# Reshaping a minibinder for a DUF3052 family protein

The target is a DUF3052 family protein from Sphingomonas. Its site combines strands bearing hydrophobic and charged side chains, a helical stretch and an arginine-rich loop.

Target sequence: MTPDSASLAAQLNLKRGMRVWVSGVPQEIAAAIDATVPGLSIEAAPSAGLDAALVVVPSREALATALERLRGLLAPSSFVWIGWRQGALGLDSPQLGDLVGPGWLVDVEPLVLVPGWRATKLVPRRRERVGG

Starting minibinder, 74 residues: SLTEEQAREFVARLARRRKDPEYFLDLLEYYGEDRIRRLFDMAERLAKGDKKLEELVRELRRLVMRFIEAVKAQ

All structures are computed, and every effect on binding comes from a calculated score rather than a measurement. Each step makes one substitution in the best design so far, and only improvements are carried forward.

## 1. Q6E

Binder Q6, in helix 1, hydrogen-bonds to target E109 and rests against target P110. What does Q6E do?

Predicted affinity is far lower. E6 still meets P110, but the hydrogen bond is gone. Glutamate lacks the amide's donor group and is probably repelled by E109.

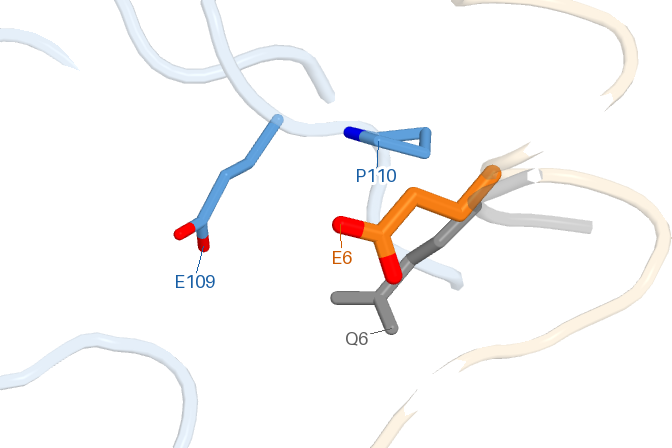
Q6E beside target E109 and P110, with the old side chain gray, the new one orange and target residues blue. Throughout, dashed lines are the polar contacts of just the one model drawn; the text follows the consensus of the predictions, so the two can differ.

## 2. L27I

In helix 2, binder L27 grazes target V108. How does the isomeric substitution L27I fare?

It scores below the start. I27 has no lasting hold on the target, and binder Y23 loses its hydrogen bond to the backbone of target D107. Leucine's shape may reach the strand more easily.

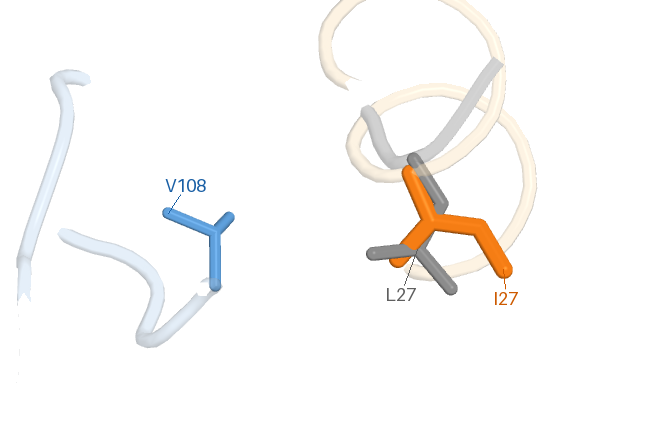
L27I with target V108.

## 3. R13L

Binder R13, in helix 1, lies against target P94. What happens when R13L makes it hydrophobic?

The predicted effect is negative. L13 only brushes target P94, D107 and V108, while binder Q6 and E9 lose their packing against target P110 and P94, respectively. Arginine's length may help seat the helix.

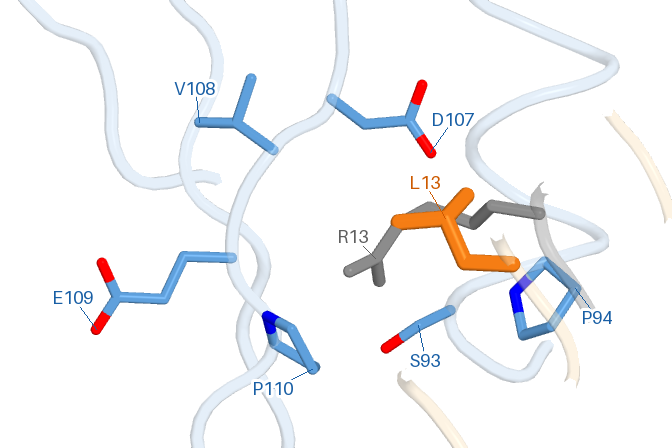
R13L among target P94, D107, V108 and P110.

## 4. D20E

Binder loop residue D20 forms a salt bridge with target R125. Does lengthening it through D20E matter?

The variant is inferior by the score. E20 finds no steady partner, and although contacts appear elsewhere, binder E9, A12 and R13 stop packing against target P94. The same charge on a longer arm seems to shift the fit.

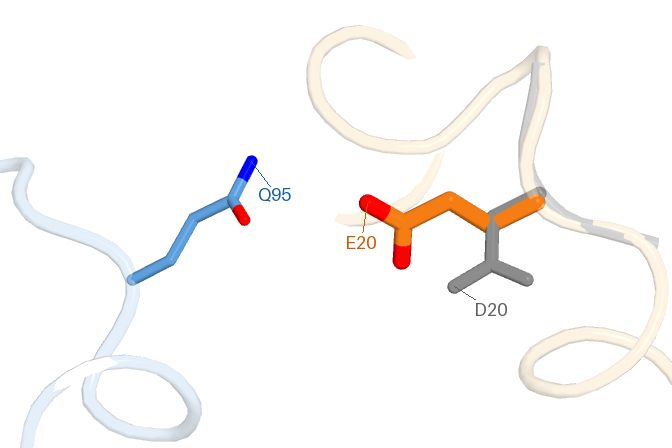
D20E with target Q95, the old binder overlaid on the new pose.

## 5. E5K

Early in helix 1, binder E5 makes a salt bridge to target R118. What follows from the charge reversal E5K?

It is predicted to destabilize the complex. K5 touches target V112 but sits near the positive R118. Repulsion plausibly outweighs a new salt bridge between binder E22 and target R127.

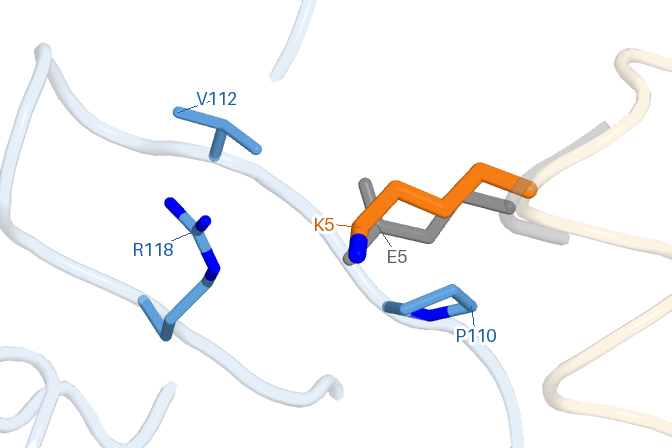
E5K with target P110, V112 and R118.

## 6. E29R

Binder E29, in helix 2, lightly contacts target R126. How does E29R compare?

Predicted affinity is lower. R29 leans on R126 but comes close to target R127, and binder D20 loses its salt bridge to target R125. This arginine-rich loop probably disfavors another positive charge.

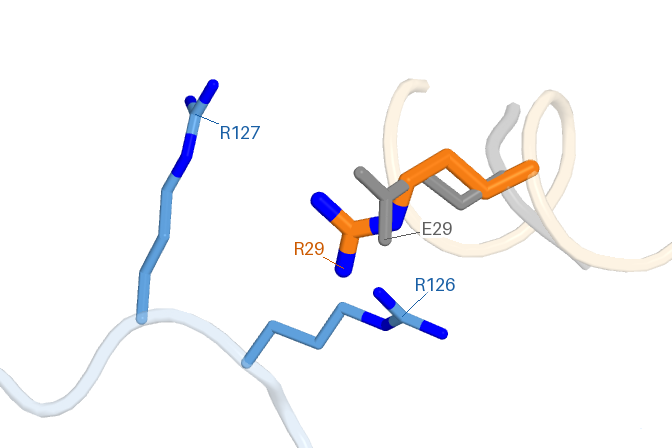
E29R beside target R126 and R127.

## 7. Y31F

Binder Y31, in helix 2, hydrogen-bonds to the backbone of target V108. What if Y31F removes its hydroxyl?

The design scores below the start. F31 and binder Y30 both settle against target E109, but this packing apparently cannot replace the lost hydrogen bond.

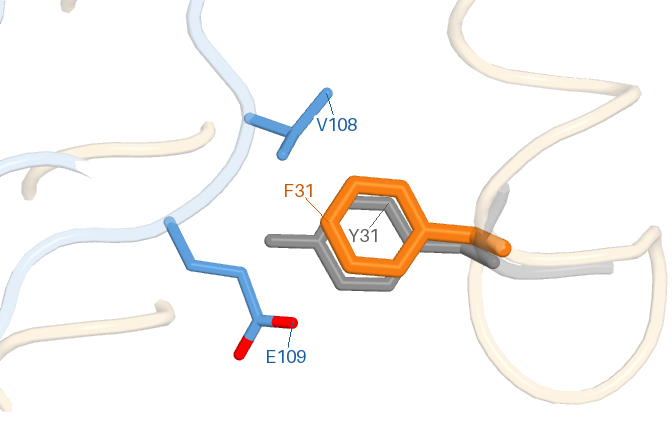
Y31F with target V108 and E109.

## 8. F10M

Binder F10, in helix 1, makes no consistent contact with the target. What comes of F10M?

Predicted affinity is higher, and F10M is kept. M10 nestles against target V108 and P110, binder L27 now packs against V108, and binder Q6 hydrogen-bonds to the P110 backbone. Binder D20 switches from target R125 to R129. Replacing the rigid ring may let both helices fit the strand more closely.

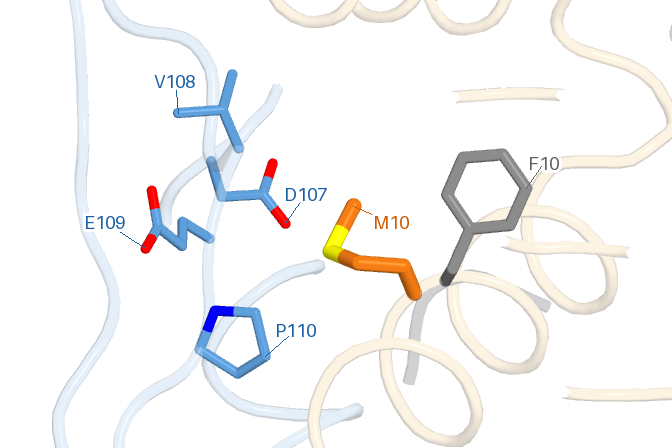
F10M alongside target D107, V108, E109 and P110.

## 9. E9D

Binder E9, in helix 1, hydrogen-bonds to target S93 and touches target P110. How does the shorter acid of E9D perform?

By the score, it is inferior to the F10M design. D9 contacts target P94 and P110 but misses S93, and binder M10 loses its packing, as does Q6 its backbone hydrogen bond. The shorter side chain may change how the helix sits.

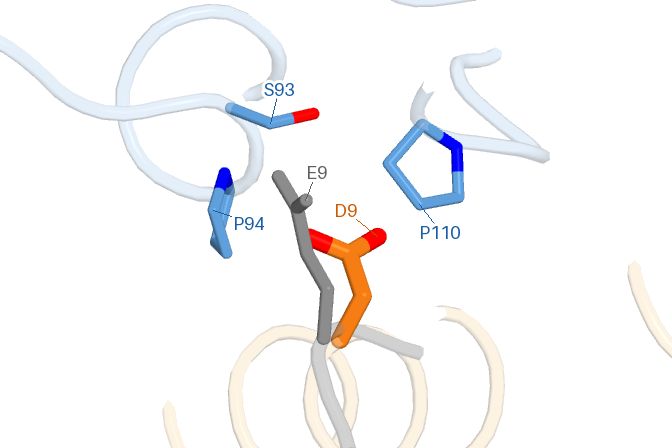
E9D with target S93, P94 and P110.

## 10. E9P

Binder E9 thus still engages target S93 and P110. What does E9P bring?

The predicted effect is strongly negative. P9 keeps only the P110 contact, and the salt bridges from binder E5 to target R118 and binder D20 to target R129 disappear. Besides lacking glutamate's reach, proline has no backbone NH and probably distorts the helix.

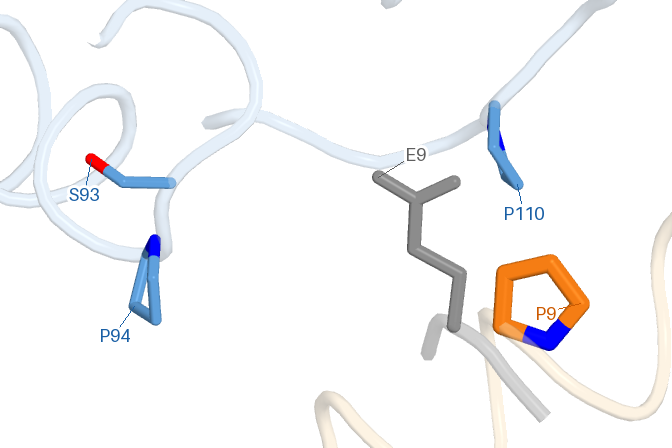
E9P with target S93, P94 and P110.

## 11. D26I

Binder D26, in helix 2, sits against target V106 and forms salt bridges with target R125 and R127. What is the effect of the hydrophobic substitution D26I?

It is predicted to destabilize the complex. I26 packs against V106 and R125 but cannot form salt bridges, suggesting that charge matters here.

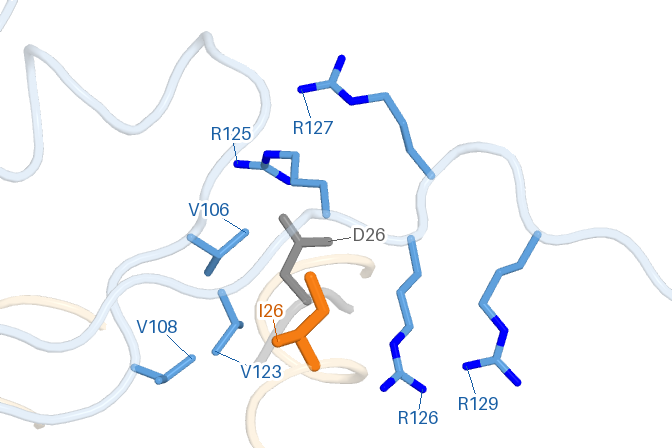
D26I among target V106, R125, R127 and their neighbors.

## 12. M10I

Binder M10 contacts target V108 and P110. How does M10I, with its branched side chain, fare?

It is superior by the score and becomes the best design so far. I10 retains only the P110 contact, and binder E5 loses its salt bridge to target R118, so the contacts do not explain the gain. Perhaps a compact, less flexible side chain fits better than methionine or phenylalanine.

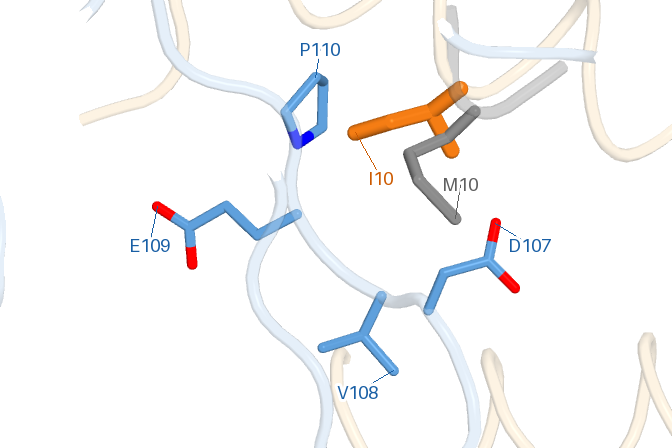
M10I alongside target D107, V108, E109 and P110.

## 13. E29P

Binder E29 now forms a salt bridge with target R127. What happens with E29P?

It scores far below the I10 design. P29 does not engage the target, although binder E5 regains target R118 and binder D26 hydrogen-bonds to the backbone of target R126. As with E29R, an acid facing the basic loop is lost, and proline likely strains helix 2 as well.

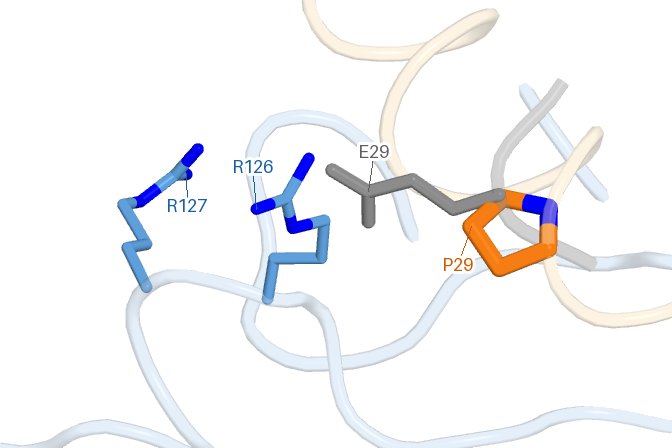
E29P beside target R126 and R127.

## 14. R16K

Binder R16, in helix 1, lies along target P94 and Q95. Does R16K make a difference?

Predicted affinity is essentially unchanged, so R16 stays. K16 makes the same contacts, suggesting that either long, basic side chain serves.

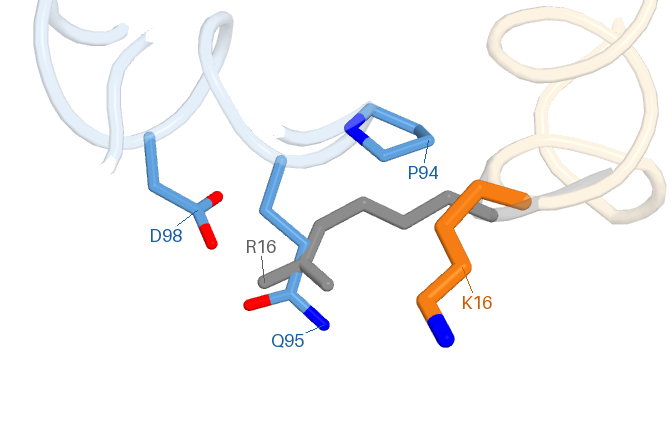
R16K with target P94, Q95 and D98.

## 15. L27A

In the best design so far, binder L27 rests on target V108. What results from trimming it with L27A?

The substitution is predicted to destabilize the complex greatly. A27 loses that contact, and a new hydrogen bond from binder D26 to the target R126 backbone does not compensate. Together with L27I, this suggests that both leucine's bulk and its shape matter.

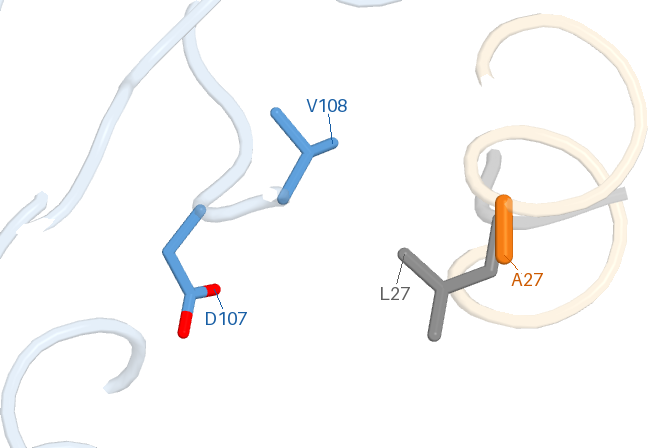
L27A with target D107 and V108.

## 16. L25I

Binder L25, in helix 2, touches target R127. How does L25I compare?

The predicted effect is negative. I25 still touches R127, so the contacts offer no explanation. Isoleucine's weaker preference for helices is one possibility.

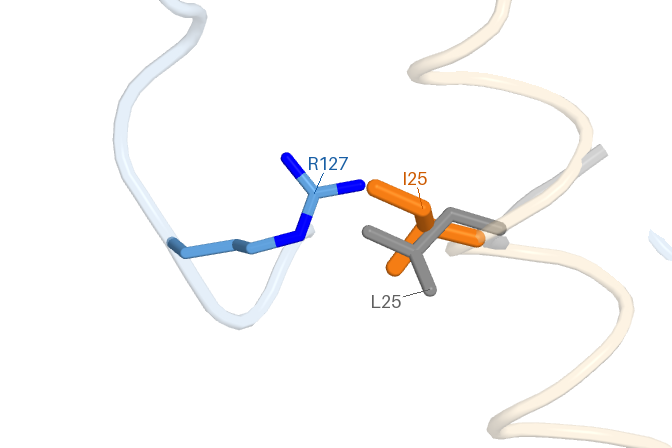
L25I beside target R127.

## What this target wants

The best design overall differs from the start only by F10I, reached through methionine. It scores far above the start, and its interface is predicted with confidence.

Final sequence: SLTEEQAREIVARLARRRKDPEYFLDLLEYYGEDRIRRLFDMAERLAKGDKKLEELVRELRRLVMRFIEAVKAQ

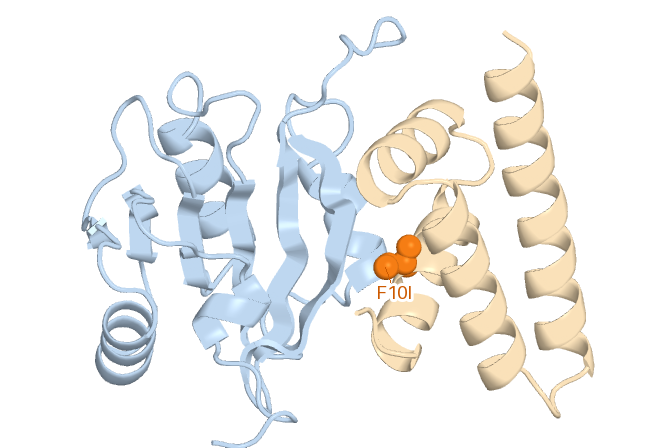
The final complex, with the target pale blue, the binder pale orange and the F10I side chain as orange spheres.

At the target's strands, the predictions favor well-fitted aliphatic side chains: isoleucine at binder position 10 against target P110, and leucine at 27 against target V108. Hydrogen bonds surround this patch. Binder Q6, Y23 and Y31 bond to the backbone of target P110, D107 and V108, respectively, while binder Y30 bonds to target E109 and K121. Of these, substitutions test only the Q6 amide and the Y31 hydroxyl, and support both.

Around the patch, the predictions favor complementary charge. Binder R13 and R17 pair with target D107, while binder D20, E22, D26 and E29 face the loop carrying target R125, R127 and R129. Length counts too, with glutamate preferred at binder position 9 and aspartate at 20. Position 16 accepts arginine or lysine.

The predictions argue against proline at binder helix positions 9 and 29, an acid at 6, positive charge at 5 or 29, the hydrophobic replacements R13L and D26I, isoleucine at 25 or 27, and shrinking L27 to alanine.